Design review of a nanobody against a Segatella copri AAA domain protein

The target is an AAA domain-containing protein from Segatella copri, possibly just one domain of it.

Target sequence: MFNRIIIQELKQWRAKKDRKPLIMLGARQVGKTSVLQKFGEEYFEHCAYFSLNEEEGVCDIFRKTKNPLQIIEQLSYLTSEPILPQKTLLILDEIQDCPEAISAMKYFCEKTPEYVVACAGSLLGLAFGHQGFSFFLIIFNEKKDIWVKRGEEWVKR

Its binding site spans a strand surface bearing Leu137, Ile139, Trp147, Lys149 and Trp154, the helical residues Leu123 and Leu124, and a loop containing Phe128. The binder is a 116-residue nanobody that engages this site with all three CDR loops and part of its framework.

Starting binder sequence: EVQLVESGGGLVQAGGSLRLFCAASGFTFSSYHMAWLRQAPGKRREWVALILTDGGTEYADSVKDRFTISRDNAKNTVSLQMNSLKPEDTAIYFCARFLDLDDILWGQGTQVTVSS

Computed backbone of the complex, before any changes:
């Protein structure tokens, strides 16, 4: 049930013409990372995964530049997975540990929307600040109840 | 016209309890996730607790099992019950309305001071 609902939302998100970067927020043990990886494996040719709390060099890339193509090039050196427009799901996990990566999502949306980027993390770990930019948000709790933002309200799925 | 008004703060001894209240107006309260944030002196504002539209809750690790967030959609209120208070809980506490990472609204805050 939980995985099917999330996969439905991810498929709808991927198909949006004006797709915003996705961020999944919730407790770690509810499986948000594994659902994103399963989605990448099933619906993309490639899936590139980076954990921002476990891979020291990854956040440094986001600190050095805001240019999405430069970021993609540097990330490509850290994985054997090709990072290709439309064909690769780029997963940035533990996003709260790298505020620079959160800030960079605006530029991916504006300059390189052909790259499909999904983030996961904890809401209660995020640093505060206006990003000047909105996300496609999925929030879920320890009981695996799911909320998706629709316009100016939260819709339980 | 959107307003969030916190109350119930004060001075309390370590180990004590305090209950905070938030009155919300100017928006469709039941359609928003609500939260409590706090800001200790010299520190950044941080999440304390989140309550979803249907009453589901999430807590920062530092307050889990000591604090309880609740909401009353009929009265447009959010509460925070704080038990087993520690000096490190000293902060200004803010009620917040959450829609997006760039759309978080909070009130003026209420001071909580926990003395040793």
């Amino acid at each position: 049930m939980f995985n099917r609902i999330i996969i439905q939302e991810l498929k709808q998100w991927r198909a949006k013409k004006d797709r915003k970067p996705l961020i999944m927020l919730g407790a770690r043990q509810v499986g948000k990372t594994s659902v994103l990886q399963k989605f990448g494996e099933e619906y993309f040719e490639h899936c590139a995964y980076f954990s921002l709390n476990e891979e020291e060099g990854v956040c440094d890339i986001f600190r050095k530049t805001k240019n999405p193509l430069q970021i993609i090039e540097q990330l490509s050196y850290l994985t054997s997975e090709p990072i290709l427009p439309q064909k690769t799901l780029l997963i940035l996990d533990e996003i709260q540990d790298c505020p620079e990566a959160i800030s960079a999502m605006k530029y991916f949306c504006e300059k390189t929307p052909e790259y499909v980027v999904a983030c996961a993390g904890s809401l209660l770990g995020l640093a505060f600040g206006h990003q000047g930019f909105s996300f496609f948000l999925i929030i879920f709790n320890e009981k695996k109840d799911i909320w998706v933002k629709r316009g100016e309200e939260w819709v339980k799925r | 016209e959107v307003q969030l008004v916190e109350s119930g703060g004060g001075l309390v001894q370590a180990g004590g309890s305090l209950r905070l209240f938030c009155a919300a107006s100017g928006f469709t309260f039941s359609s928003y996730h609500m939260a409590w944030l706090r800001q200790a002196p010299g520190k950044r504002r941080e999440w304390v607790a989140l309550i979803l539209t249907d009453g589901g809750t999430e807590y920062a690790d530092s307050v889990k099992d000591r604090f309880t967030i609740s909401r009353d959609n009929a009265k447009n209120t959010v509460s925070l019950q704080m038990n087993s208070l520690k000096p490190e809980d000293t902060a200004i506490y803010f009620c917040a309305r959450f829609l997006d990472l760039d759309d978080i609204l909070w009130g003026q805050g209420t001071q909580v001071t926990v003395s040793s």

Numbering is sequential along each chain, not an antibody scheme. All structures and binding effects here are computed, and none is measured. Each candidate is compared with the parent sequence, the best design up to that point.

The first candidate carries H33F in CDR1, where the histidine rests against the target's Trp147 and Trp154. With this mutation, the complex is predicted to be more stable. Phe33 keeps both tryptophans and also reaches target Ile139, while a backbone hydrogen bond to Trp154 passes from binder Phe98 to Leu99. A nonpolar ring probably suits this hydrophobic patch better. H33F is carried forward.

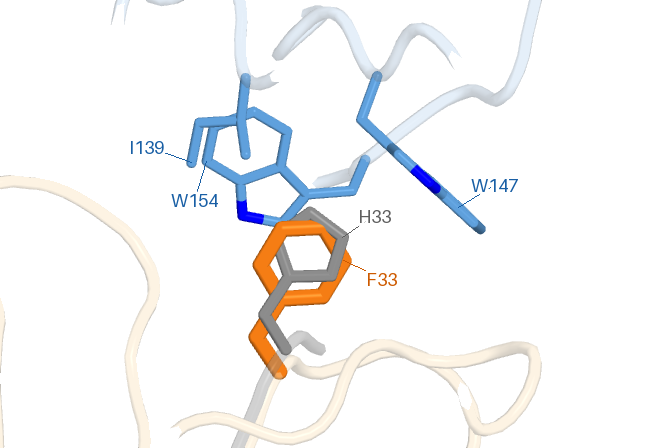
H33F beside target Ile139, Trp147 and Trp154, with the old side chain gray, the new one orange and target residues blue. Dashes in these pictures mark polar contacts in a single prediction; the description keeps to bonds found in a majority of the models.

L52Y changes a CDR2 leucine that contacts target Asn141 and Trp147. In the model, it makes the binder stickier toward the target. Tyr52 retains both partners and adds target Ile139, suggesting that the larger ring covers the strand surface more fully. L52Y joins the parent sequence.

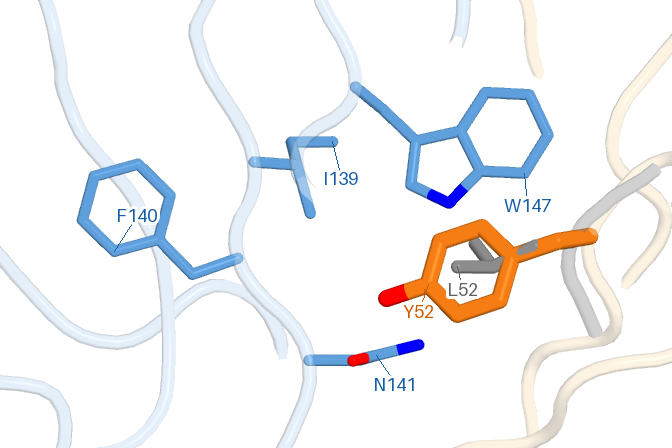
L52Y with target Ile139, Phe140, Asn141 and Trp147.

D54V replaces a CDR2 aspartate that touches target Trp147 and forms a salt bridge with Lys156, but also lies near the like-charged Asp145. It is expected to lower affinity. Valine keeps the Trp147 contact and removes both charge interactions, so the salt bridge may be worth more than the repulsion costs. The binder keeps Asp54.

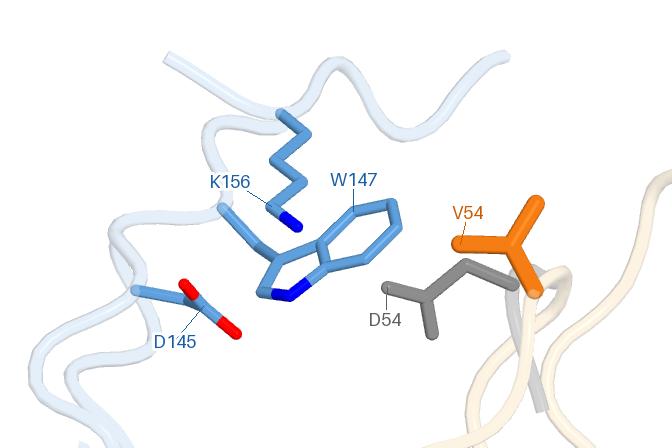
D54V with target Asp145, Trp147 and Lys156.

L99P alters a CDR3 leucine that lies against target Lys149 and Glu152 and makes a backbone hydrogen bond to Trp154. Once it is introduced, the predicted interaction weakens. Pro99 has no lasting contact, and binder Tyr52 loses target Ile139. Proline lacks an amide hydrogen and restricts the backbone, either of which could disrupt this loop's fit. The mutation is dropped.

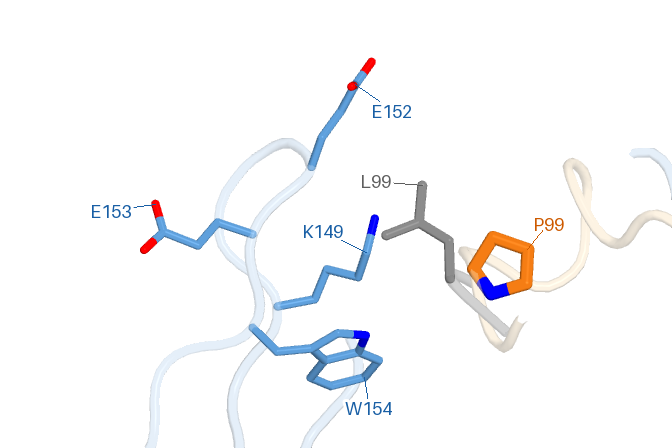
L99P with target Lys149, Glu152, Glu153 and Trp154.

D100Y replaces the CDR3 aspartate that forms a salt bridge with target Lys149. The modelled binder grips far more loosely than the parent sequence does. Tyr100 leans on Lys149 and hydrogen bonds to the backbone of target Gly151, which apparently cannot make up for the lost charge pair. Asp100 stays.

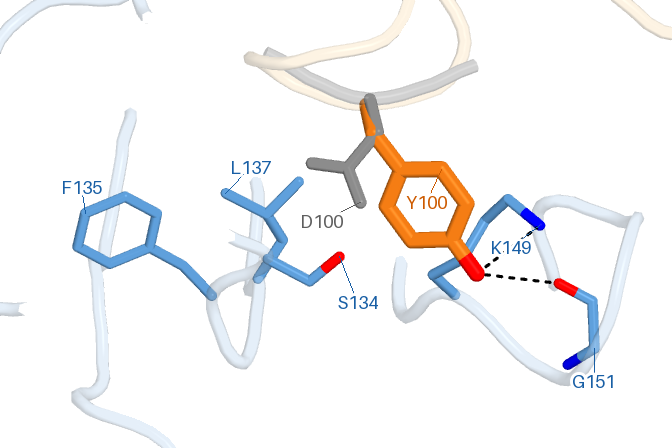
D100Y with target Ser134, Phe135, Leu137, Lys149 and Gly151.

L50F changes a CDR2 leucine that only grazes target Leu123. With this mutation, the computed complex is more stable. Phe50 sits against both Leu123 and Leu124 of the target, and binder Glu58 also gains contact with Leu124. The ring likely fills space that leucine leaves open beside the helix. L50F is carried forward.

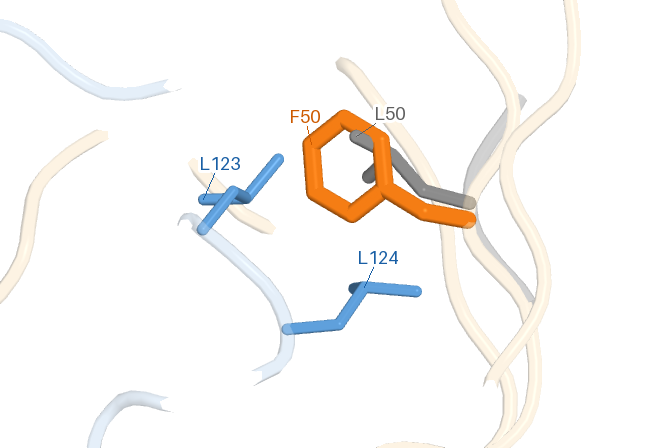
L50F with target Leu123 and Leu124.

L99H replaces the CDR3 leucine beside target Lys149 and Glu152, whose backbone bonds to Trp154. It is predicted to make the binder stickier. His99 preserves that bond and the Glu152 contact, and adds a backbone hydrogen bond to Lys149 and side-chain hydrogen bonds to Lys149 and Glu152. A polar ring seems to suit these charged neighbors, without proline's backbone restrictions. L99H enters the parent sequence.

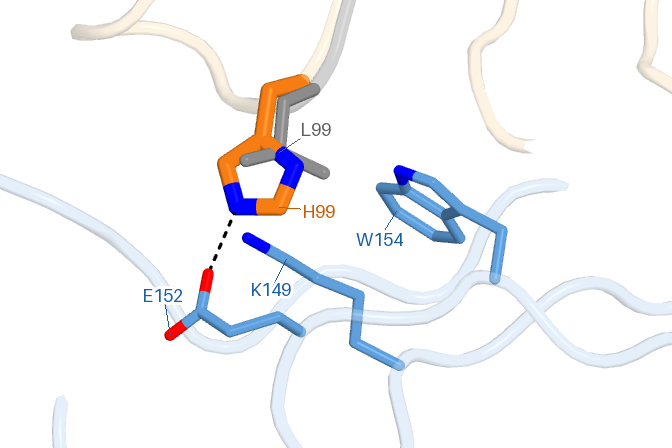
L99H with target Lys149, Glu152 and Trp154.

S31R lengthens a CDR1 serine that has no consistent target contact in the parent sequence. It is expected to leave affinity about the same. Arg31 forms a salt bridge with target Glu153, while binder His99 loses its side-chain hydrogen bond to target Lys149. The two effects may cancel, and Ser31 stays.

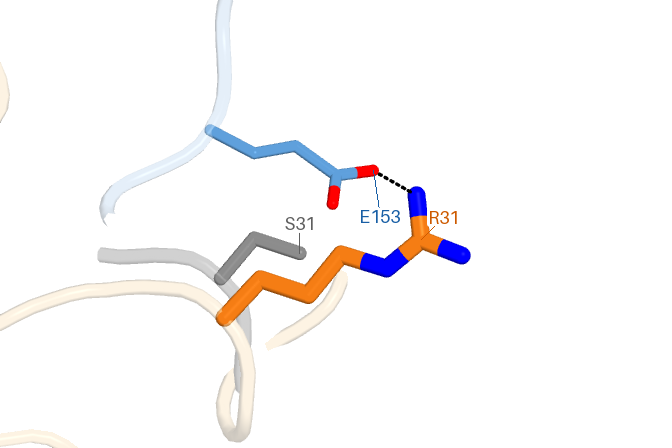
S31R with target Glu153.

G56S adds a side chain at a CDR2 glycine with no regular partner on the target. Once it is introduced, the modelled interaction persists essentially unaltered. Ser56 hydrogen bonds to target Asn141, and binder Glu58 loses contact with target Leu124. The new bond may do little more than replace one to water. The mutation is not kept.

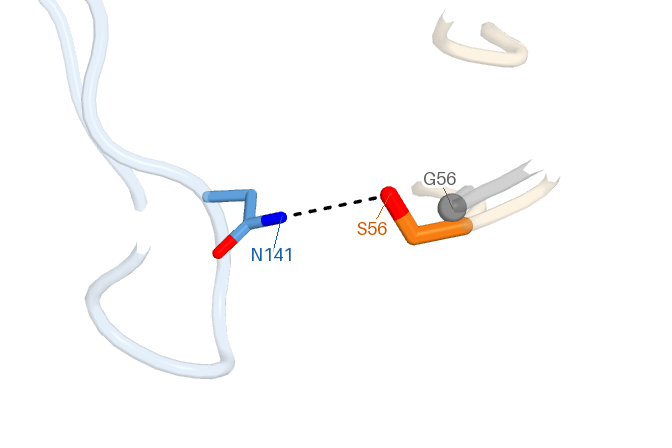
G56S with target Asn141.

Y59D replaces a CDR2 tyrosine that just brushes target Leu124. The binder is predicted to grip about as tightly as the parent sequence does. Asp59 is similarly peripheral, which probably explains the tolerance, although binder Phe50 loses its Leu124 contact. Tyr59 is retained.

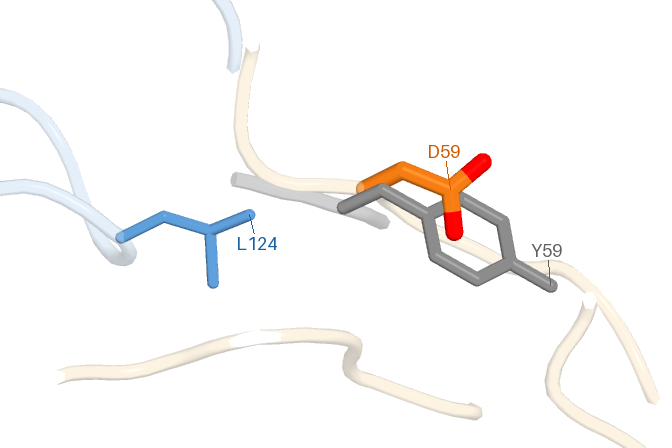
Y59D with target Leu124.

D100I puts a branched hydrophobic residue in place of the CDR3 aspartate paired with target Lys149. The predicted complex is far less stable. The binder shifts position, and Ile100 meets target Leu25, Leu123, Leu137, Ile139 and Trp154. Other hydrophobic contacts appear too, but binder Trp47 loses target Phe128 and its hydrogen bond to the Leu126 backbone. Losing the salt bridge and these framework contacts seems to outweigh the added packing. The mutation is dropped.

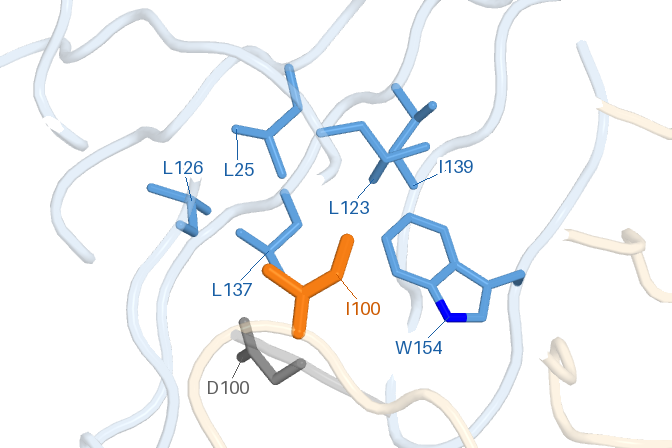
D100I, with the old binder laid onto the new pose, among target Leu25, Leu123, Leu126, Leu137, Ile139 and Trp154.

F33S exchanges the CDR1 ring lying against target Trp147 and Trp154 for a small polar group. In the model, the binder becomes far less sticky. No reliable bound arrangement emerges, so the new contacts cannot be described, though lost aromatic packing is a plausible cause. Phe33 stays.

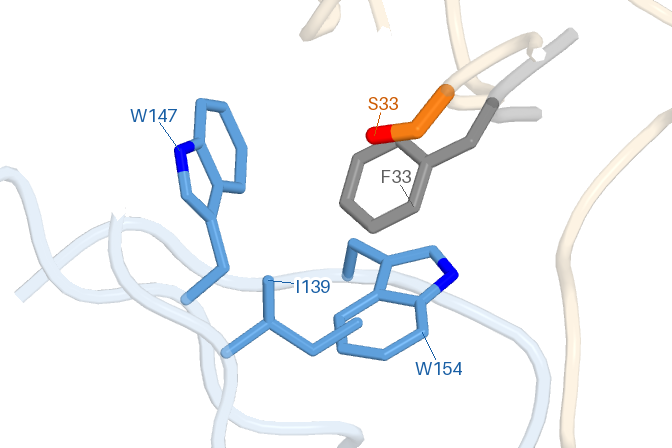
F33S with target Ile139, Trp147 and Trp154.

F33N places an amide where the same phenylalanine meets the two target tryptophans. It is expected to lower affinity sharply. Asn33 only skims target Trp154, and the binder also loses contacts with target Leu124 and the Leu126 backbone. Taken with histidine and serine, this suggests that the position needs both bulk and nonpolar character. The candidate is set aside.

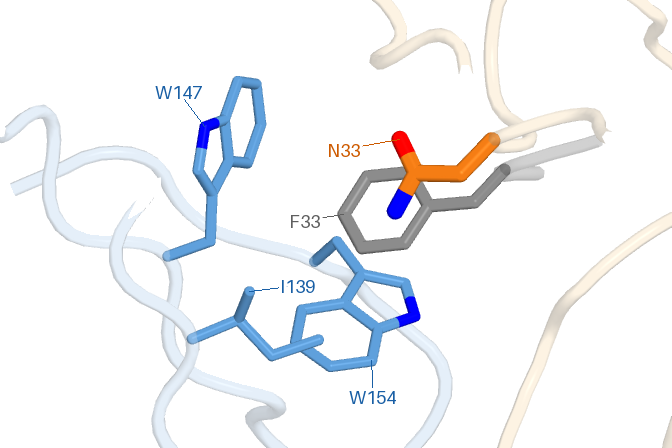
F33N with target Ile139, Trp147 and Trp154.

D100E extends the CDR3 partner of target Lys149 by one methylene. With it, the computed interaction is about as strong as before. Glu100 preserves the salt bridge, though it approaches the like-charged target Glu152. Set against tyrosine and isoleucine, this implies that negative charge matters more here than exact length. The parent sequence keeps Asp100.

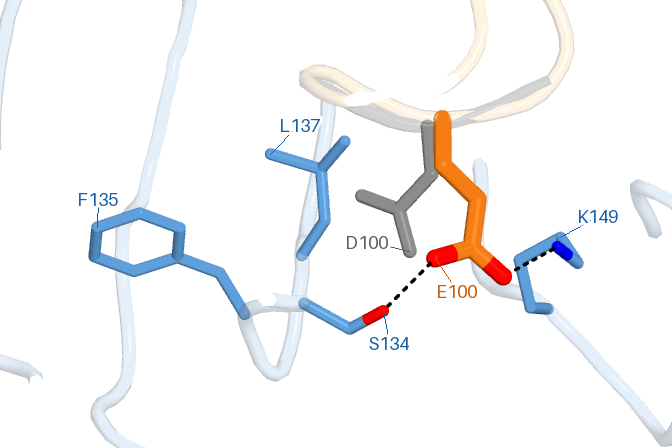
D100E with target Ser134, Phe135, Leu137 and Lys149.

Y52L restores the original CDR2 leucine where tyrosine contacts target Ile139, Asn141 and Trp147. The binder is predicted to grip far more loosely than the parent sequence does. Leu52 holds only Trp147, and contacts elsewhere with target Leu124 and Ser134 disappear. This supports the inference that the ring's broader coverage matters, and Tyr52 remains.

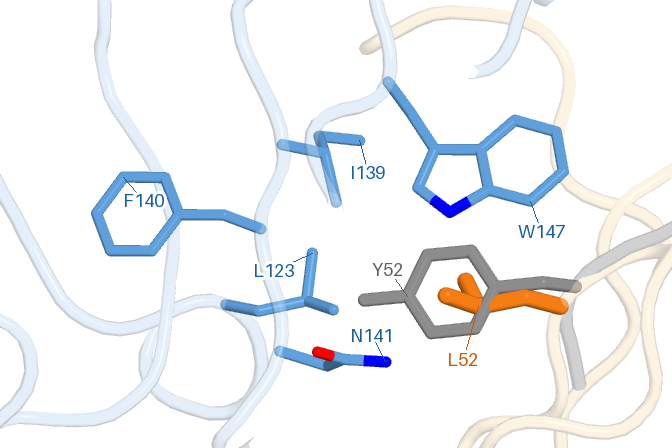
Y52L with target Leu123, Ile139, Phe140, Asn141 and Trp147.

F98L changes a CDR3 phenylalanine nestled against target Leu137, Ile139 and Trp154. With this mutation, the modelled complex is far less stable. Leu98 makes only glancing contact with Trp154, and the binder also loses contacts with target Leu124 and Ser134. Leucine is hydrophobic but probably too small to span this patch. Phe98 stays.

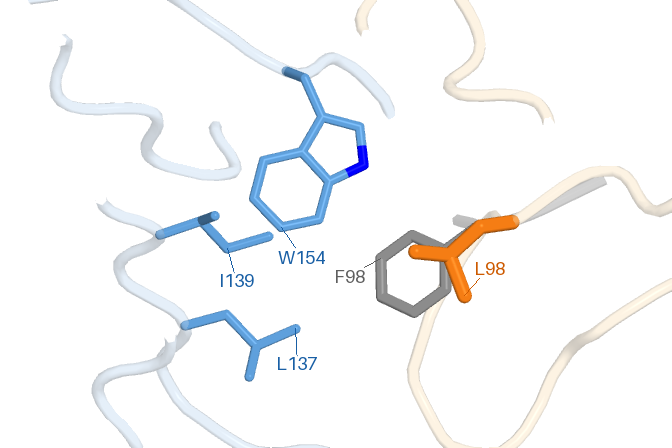
F98L with target Leu137, Ile139 and Trp154.

The best design overall is H33F+L50F+L52Y+L99H. It is predicted to bind far better than the starting nanobody, and its interface is modelled with confidence.

Final binder sequence: EVQLVESGGGLVQAGGSLRLFCAASGFTFSSYFMAWLRQAPGKRREWVAFIYTDGGTEYADSVKDRFTISRDNAKNTVSLQMNSLKPEDTAIYFCARFHDLDDILWGQGTQVTVSS

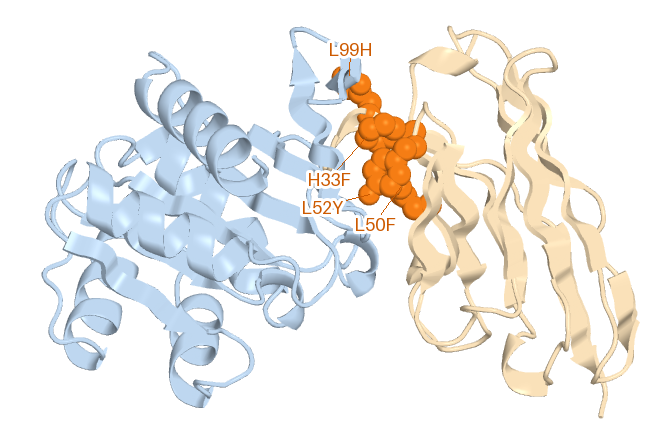
The whole final complex, with the target pale blue, the binder pale orange and the side chains of H33F+L50F+L52Y+L99H as orange spheres.

For this target, the predictions favor aromatic side chains over the hydrophobic surfaces. Binder Phe33, Tyr52 and Phe98 cover the strand patch around target Ile139, Trp147 and Trp154, while binder Phe50 meets target Leu123 and Leu124. The binder's framework residues Leu37, Arg45, Trp47 and Trp106 contact target Phe128, although no candidate tests their contribution. Near the target's charged residues, the predictions favor polar partners: histidine at binder position 99 for Lys149 and Glu152, aspartate or glutamate at 100 for Lys149, and aspartate at 54 for Lys156.

They argue against smaller side chains at binder positions 33, 52 and 98, proline at 99, and hydrophobic replacements for the acids at 54 and 100, even when these add contacts. The mutations tried at 31, 56 and 59 make little predicted difference, so a new salt bridge or hydrogen bond at the rim is not enough reason to expect tighter binding.